# Side-chain requirements of a nanobody against ribonuclease VapC

The target is ribonuclease VapC: MAIRFVLDSDVMIDLFAGQEPAGSVIPNLLEMELAGTTAVTAYELYSGASRASEREWLDAFLTTLTIFPLDTQSARRAGAIDLSLRRRGGPINPGDNLIAGICLTHDLALVTRNVSHFRRIADLKVVTPADLFGTG

The starting nanobody, numbered sequentially along its chain, is: QVQLVESGGGLVQPGGSLRLSCAASGFFLGYADLYWVRQAPGKGPEWLSHMDLNGTDIKYTDSVKGRFTISRDNAKNTLYLQMNSLKPDDTAVYYCVAEAPLFTNIEYWGQGTQVTVSS

A model of the two together, with the target as the first chain:
Amino acid sequence: MAIRFVLDSDVMIDLFAGQEPAGSVIPNLLEMELAGTTAVTAYELYSGASRASEREWLDAFLTTLTIFPLDTQSARRAGAIDLSLRRRGGPINPGDNLIAGICLTHDLALVTRNVSHFRRIADLKVVTPADLFGTG
Amino acid sequence: QVQLVESGGGLVQPGGSLRLSCAASGFFLGYADLYWVRQAPGKGPEWLSHMDLNGTDIKYTDSVKGRFTISRDNAKNTLYLQMNSLKPDDTAVYYCVAEAPLFTNIEYWGQGTQVTVSS
Repeated sequence: MAIRFVLDSDVMIDLFAGQEPAGSVIPNLLEMELAGTTAVTAYELYSGASRASEREWLDAFLTTLTIFPLDTQSARRAGAIDLSLRRRGGPINPGDNLIAGICLTHDLALVTRNVSHFRRIADLKVVTPADLFGTG
Repeated sequence: QVQLVESGGGLVQPGGSLRLSCAASGFFLGYADLYWVRQAPGKGPEWLSHMDLNGTDIKYTDSVKGRFTISRDNAKNTLYLQMNSLKPDDTAVYYCVAEAPLFTNIEYWGQGTQVTVSS
């Protein structure tokens, strides 16, 4: 088994809130050990955990996932993405660049609802939970 | 589709006990802050108990403390309220409420179950 998908924060929040199709699709990816996330995504989730109980809960949840680090290789890749997008008329959020850099470094598809930003990045595989819904 | 369905209400004599259940579908209760709320006729809602999403920090309003116990069974995806030493003032419709975490501002409410305490 190898991780194939990186979960973005928006789809993980949808899972936690019971919103479909993420609520049905993402548990299956996790059960099959096909999905992980990034350290940047973990930062985004922790930034929403205003209470100690939420942070403790996140600690337990994230322990069950593969978390891809932001290392020098991924950072170099993310920097190249940023430069390329600026040359073509518009950068995207730095966190999104970092996530994309990690995904490309490990040849992983990003699972997100926020496709408009990410699909501007060459070679990045981007899918939504809706794209995955009904494929099983 | 998320649904919360309360059951276990009914007519009981003062001093009696009831156990309410709230079964969830389409949503895992382990992801939520959980509450029991009641509304007596002609009154506003009264938030009785809160269980945090870890299931470890539990609070009760003074009117039910020592008599009511909130608990959760994650395997059955069900929230419970054990109500002991019931009084006529406990007569109300009882609702379970699940609040999704992390800046979502999403609350799910059950349809309620009637509890009537009378001789």

All structures and binding changes described here are computed predictions, not laboratory measurements.

## CDR1 and CDR2 at the target surface

If the binder carries methionine in place of Tyr31, it is predicted to bind far less strongly. This CDR1 tyrosine rests against the target's Leu15, Phe16 and Trp57, whereas the variant cannot be placed reliably. A flexible hydrophobic chain appears to be a poor substitute for the broad ring.

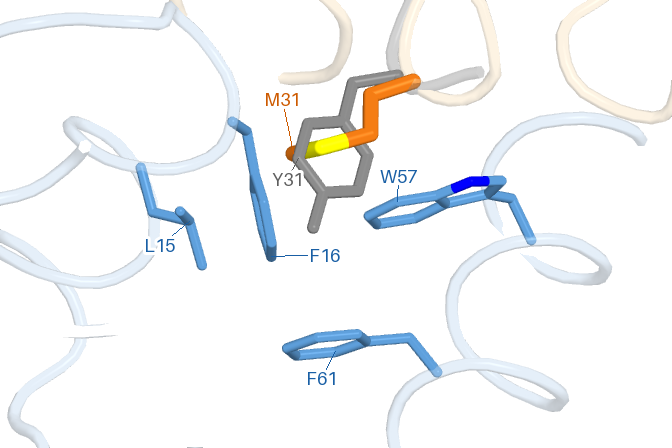
Methionine in place of Tyr31 near the target's Leu15, Phe16, Trp57 and Phe61, with the old side chain gray, the new one orange and target residues blue. Dashes in these pictures mark polar contacts in a single prediction; the text counts only contacts that most of the models share.

With glutamate in place of Asp52, the modelled complex forms more readily. The CDR2 aspartate only touches the target's Ser53, while glutamate adds a hydrogen bond to it and a salt bridge to the target's Arg51. The longer reach seems to outweigh losses nearby, including a hydrogen bond from the binder's Asn54. This variant becomes the current lead.

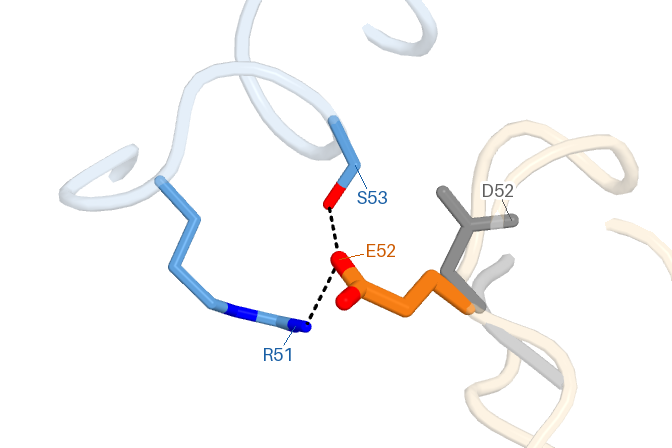
Glutamate in place of Asp52, beside the target's Arg51 and Ser53.

Predicted binding stays about level with isoleucine in place of Leu29. Neither CDR1 residue makes lasting contact with the target, and the loss of a contact between the binder's Phe27 and the target's Ala17 has little apparent cost. The current lead keeps leucine.

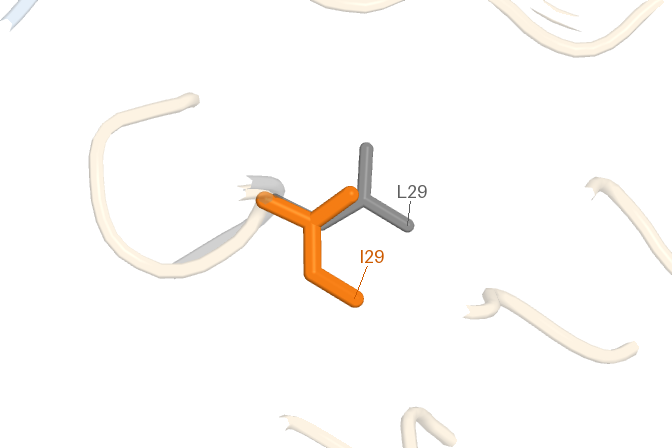
Isoleucine in place of Leu29, with no target residue near enough to show.

## The Phe16 and Trp57 patch and its surroundings

Expected affinity improves with tyrosine in place of Leu102, in CDR3. Leucine touches the target's Phe16 and Ala49 and bonds through its backbone to Glu54. Tyrosine instead lies against the target's Ile13, Phe16, Leu45, Gly48 and Trp57, and hydrogen-bonds to the Leu45 backbone. A large ring with a polar tip appears to fill this site better, although the binder's Pro101 and Phe103 give up contacts. The mutation joins Glu52 in the current lead.

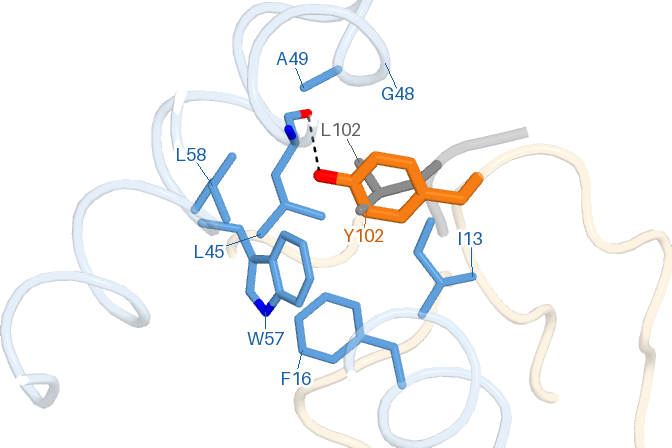
Tyrosine in place of Leu102, among the target's Ile13, Phe16, Leu45, Gly48, Ala49, Trp57 and Leu58.

The variant with aspartate in place of Thr56 is predicted to lose affinity. This CDR2 threonine has no persistent partner, but aspartate brings a negative charge close to the target's Glu56. Repulsion is a plausible cause, and the binder's Tyr102 also loses touch with the target's Trp57. Threonine is retained.

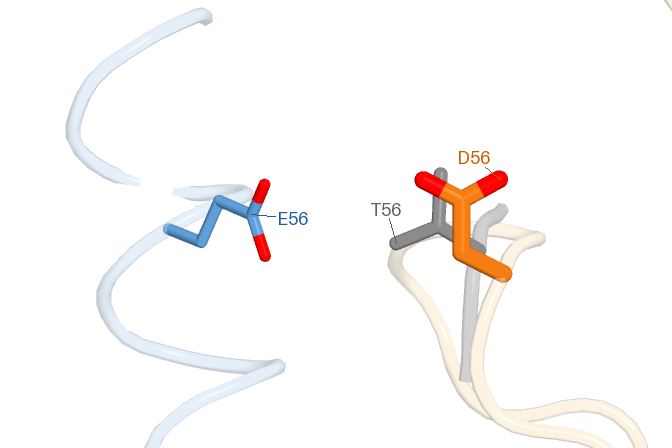
Aspartate in place of Thr56, near the target's Glu56.

Computed binding is much weaker with phenylalanine in place of Ala32. Alanine makes no regular contact, while the new CDR1 ring reaches the target's Phe16 and Ala17. However, the binder's Phe27 parts from the target's Ala17 and Gly18, and its Tyr31 from Leu15. The bulk probably displaces these neighbours, and the mutation is discarded.

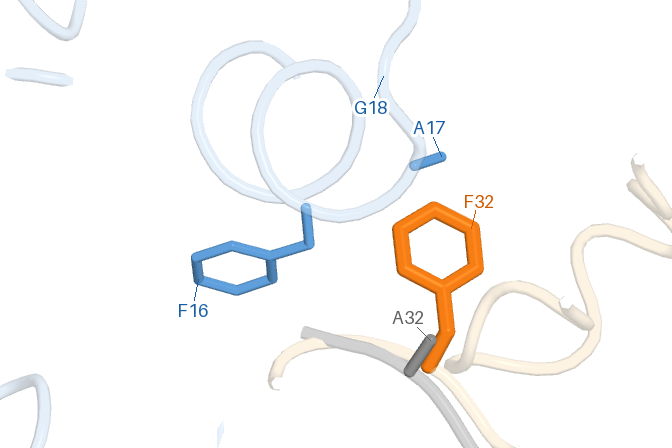
Phenylalanine in place of Ala32, beside the target's Phe16, Ala17 and Gly18.

Given valine in place of Pro101, the binder is expected to bind less strongly. Proline touches the target's Phe16, and valine touches both Phe16 and Trp57, so the contacts do not explain the decline. Proline may help to hold CDR3 in shape, and it stays in the current lead.

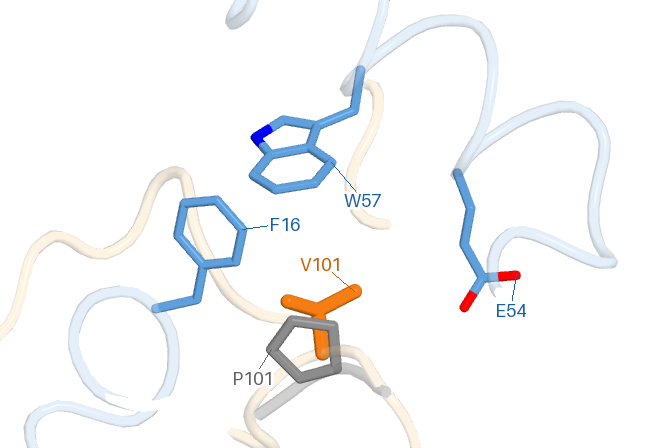
Valine in place of Pro101, with the target's Phe16, Glu54 and Trp57.

With asparagine in place of Asp57, the predicted complex forms far less readily. The CDR2 aspartate lies near the target's similarly charged Glu56, so a neutral residue might seem preferable. Yet asparagine finds no steady partner, the binder's Glu52 fits less closely against the target's Ser53, and its Tyr102 separates from the target's Trp57. The effect may be indirect, through loop shape, and aspartate is kept.

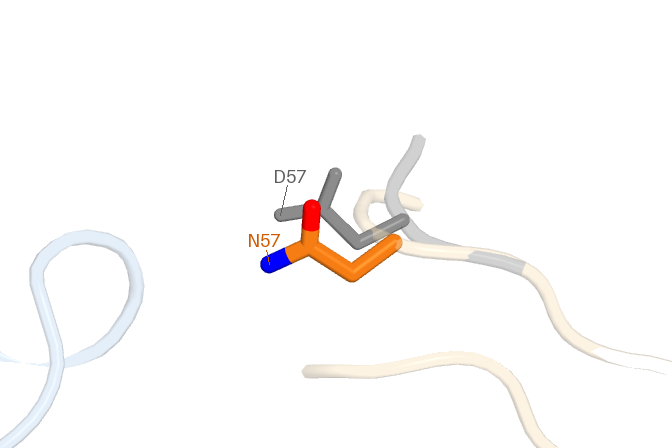
Asparagine in place of Asp57, with the old binder laid onto the new pose and no target residue close enough to draw.

## Aromatic and charged contacts of CDR1

Modelled binding falls sharply with glutamate in place of Tyr31. In the current lead, the ring meets the target's Phe61 as well as Leu15, Phe16 and Trp57, but the variant has no dependable binding arrangement. Removing the ring and introducing a charge probably both suit this nonpolar patch poorly.

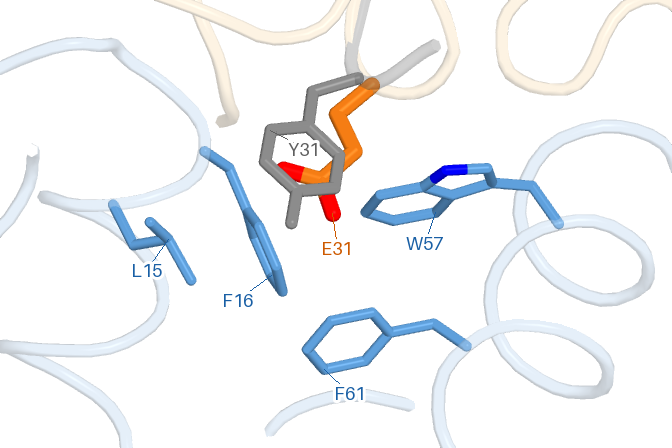
Glutamate in place of Tyr31, laid onto the earlier design's pose near the target's Leu15, Phe16, Trp57 and Phe61.

Predicted affinity is also severely compromised by threonine in place of Tyr31, and the position of the binder is again uncertain. Threonine has a hydroxyl but is presumably too small to span the same patch. Together with methionine and glutamate, it points to the aromatic ring as the important feature, and tyrosine remains.

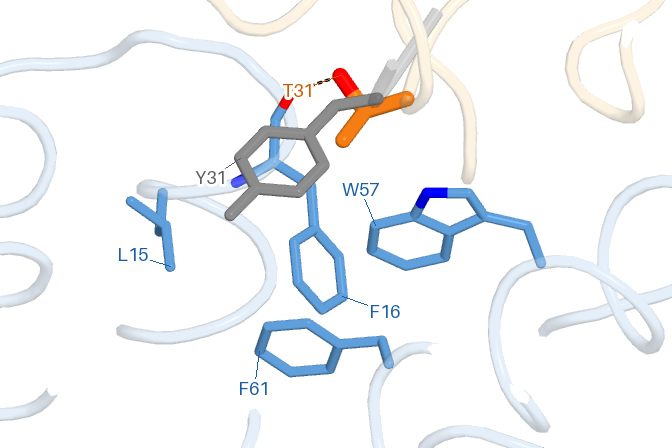
Threonine in place of Tyr31, near the target's Leu15, Phe16, Trp57 and Phe61.

The variant with glutamate in place of Asp33 is expected to lose much of its affinity. The CDR1 aspartate forms a salt bridge with the target's Arg51, whereas no trustworthy complex emerges with glutamate. Since the charge is unchanged, the extra length probably does not fit, and aspartate is retained.

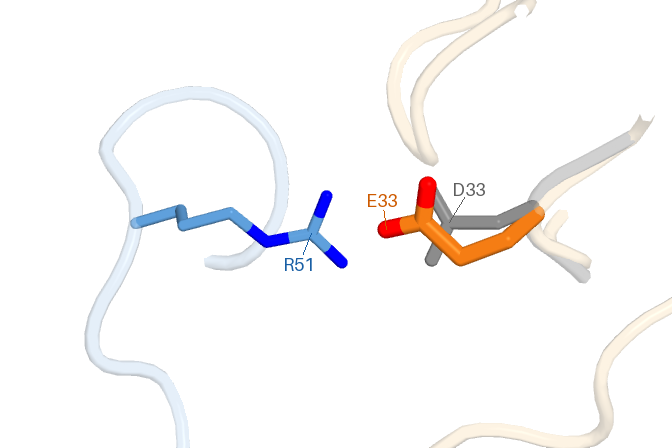
Glutamate in place of Asp33, laid onto the earlier design's pose beside the target's Arg51.

## The CDR2 and CDR3 flanks

Predicted binding is stronger with isoleucine in place of Leu53. In the current lead, this CDR2 leucine touches only the target's Trp57, while isoleucine also reaches the target's Glu54. Branching closer to the backbone may fit the helix surface better without sacrificing hydrophobicity. Ile53 is carried forward with Glu52 and Tyr102.

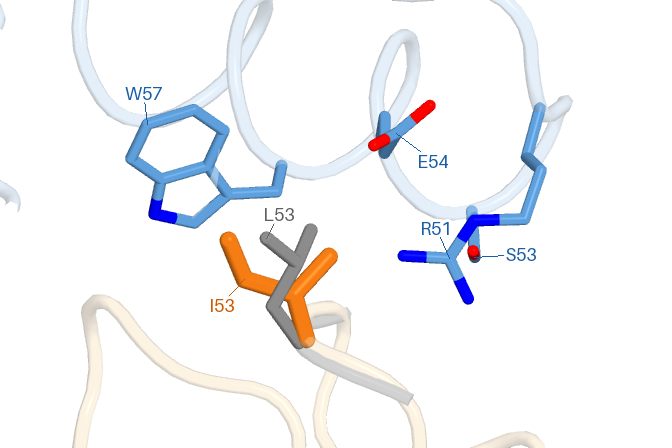
Isoleucine in place of Leu53, with the target's Arg51, Ser53, Glu54 and Trp57.

If the binder has asparagine in place of Ile106, it is predicted to bind far more weakly. The CDR3 isoleucine leans against the target's Gln19, and the variant has no well-defined placement. An amide could in principle pair with glutamine, but nonpolar bulk seems to matter more here. The current lead is unchanged.

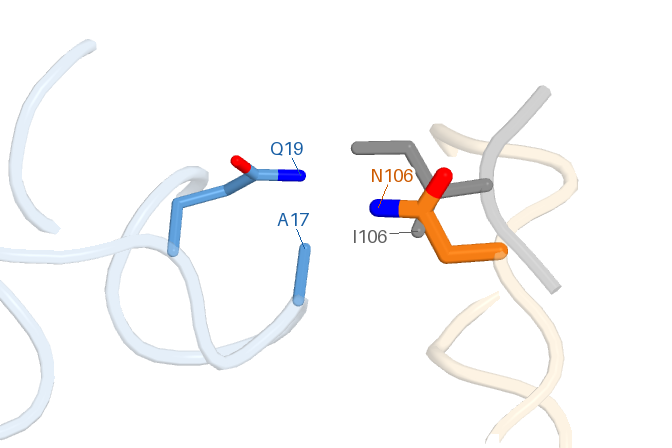
Asparagine in place of Ile106, near the target's Ala17 and Gln19.

With histidine in place of Asn54, the computed complex forms much less readily. This CDR2 asparagine touches the target's Ser53 and hydrogen-bonds to its Glu56, whereas the variant's fit cannot be established. The larger ring may be unable to reproduce the geometry of the compact amide, which is retained.

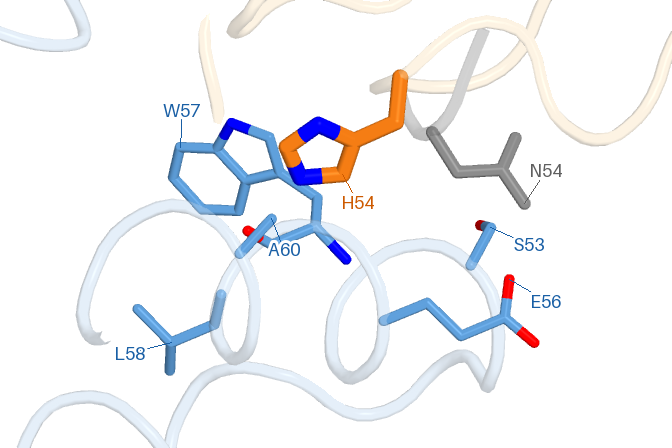
Histidine in place of Asn54, laid onto the earlier design's pose near the target's Ser53, Glu56, Trp57, Leu58 and Ala60.

## Contacts around Arg51, Leu45 and Gln19

Expected binding declines with aspartate in place of Glu52, which restores the starting residue. Here both acids form a salt bridge with the target's Arg51 and touch and hydrogen-bond to its Ser53, so the contacts alone do not account for the difference. Glutamate may achieve them with better geometry, and it stays.

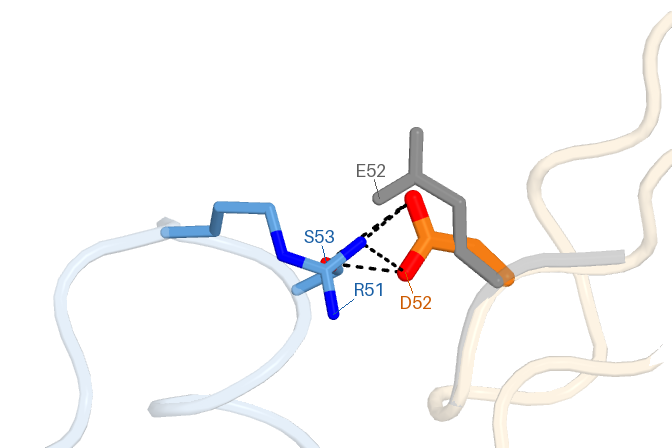
Aspartate in place of Glu52, beside the target's Arg51 and Ser53.

Modelled affinity is reduced by leucine in place of Tyr102. Leucine keeps the target's Phe16 and Trp57, touches Ala49 and regains the backbone bond to Glu54, but gives up Ile13, Leu45, Gly48 and the hydrogen bond to Leu45. Neighbouring binder residues gain contacts, although Ile106 leaves the target's Gln19. The reversal supports the value of tyrosine's reach, and tyrosine is kept.

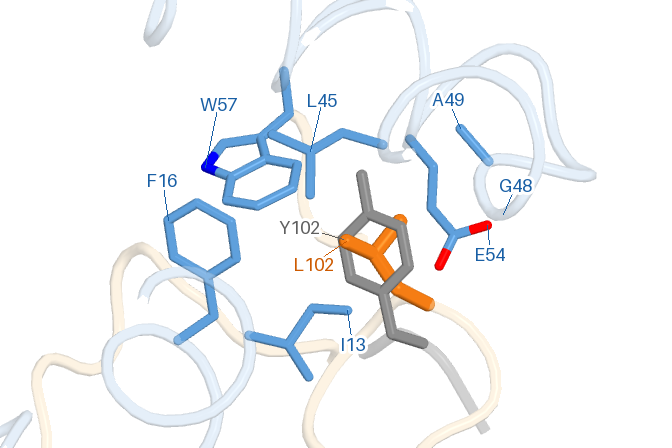
Leucine in place of Tyr102, among the target's Ile13, Phe16, Leu45, Gly48, Ala49, Glu54 and Trp57.

The variant with asparagine in place of Asp33 is predicted to lose affinity. The salt bridge to the target's Arg51 dwindles to a glancing contact. Asparagine preserves size without charge, and glutamate charge without size, so this position appears to need both. Aspartate remains.

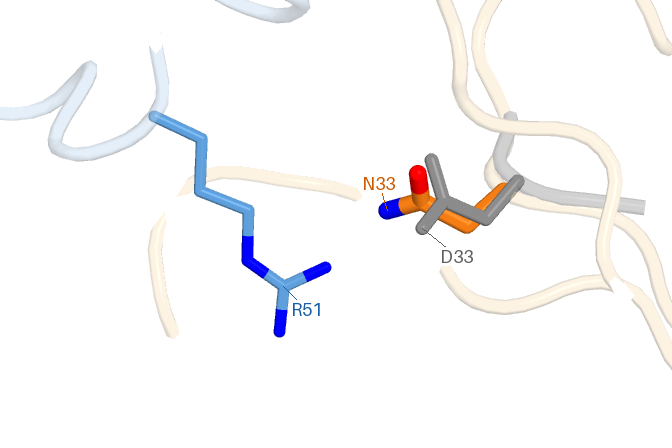
Asparagine in place of Asp33, beside the target's Arg51.

Computed binding is far weaker with threonine in place of Ile106. Threonine does not maintain the contact with the target's Gln19, and the binder's Tyr102 loses the target's Trp57. As with asparagine, a smaller, more polar residue may support CDR3 poorly, and the mutation is not adopted.

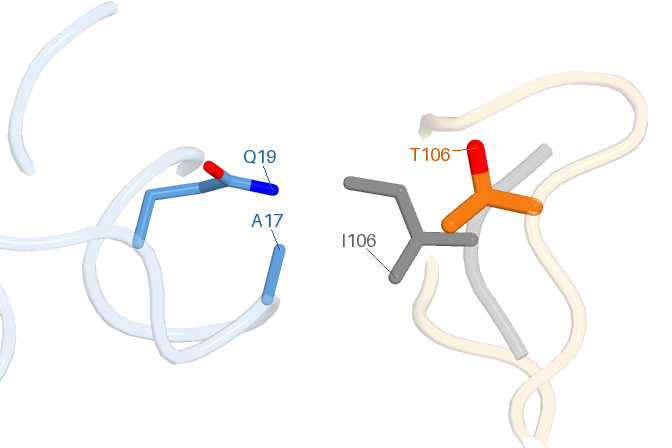
Threonine in place of Ile106, near the target's Ala17 and Gln19.

## What the target asks of a binder

The best design combines Glu52, Ile53 and Tyr102, and is predicted to bind far better than the starting nanobody, with a confidently modelled interface.

Its sequence is: QVQLVESGGGLVQPGGSLRLSCAASGFFLGYADLYWVRQAPGKGPEWLSHMEINGTDIKYTDSVKGRFTISRDNAKNTLYLQMNSLKPDDTAVYYCVAEAPYFTNIEYWGQGTQVTVSS

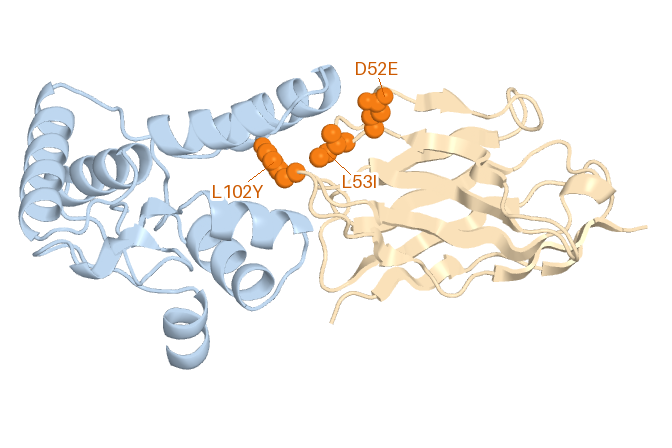
The final complex, with the target pale blue, the binder pale orange and the side chains that differ from the start as orange spheres.

The predictions favor tyrosines at binder positions 31 and 102, both meeting the target's Phe16 and Trp57, with Tyr102 also bonding to the backbone of the target's Leu45. They favor two acids at the target's Arg51, a short aspartate at binder position 33 and a longer glutamate at 52. Around these, the binder does best with isoleucine at 53 and 106, a compact amide at 54 and proline at 101. Its Phe27, Gly30, Ala100 and Tyr108 also contact the target but are not varied.

The predictions discourage replacing either tyrosine with the nonaromatic residues tried, adding bulk at binder position 32, placing an acid at 56 or putting a small polar residue at 106. They also favor keeping the binder's Asp57 despite the like charge nearby. An added contact or a relieved repulsion is therefore best judged together with what happens to the rest of the interface.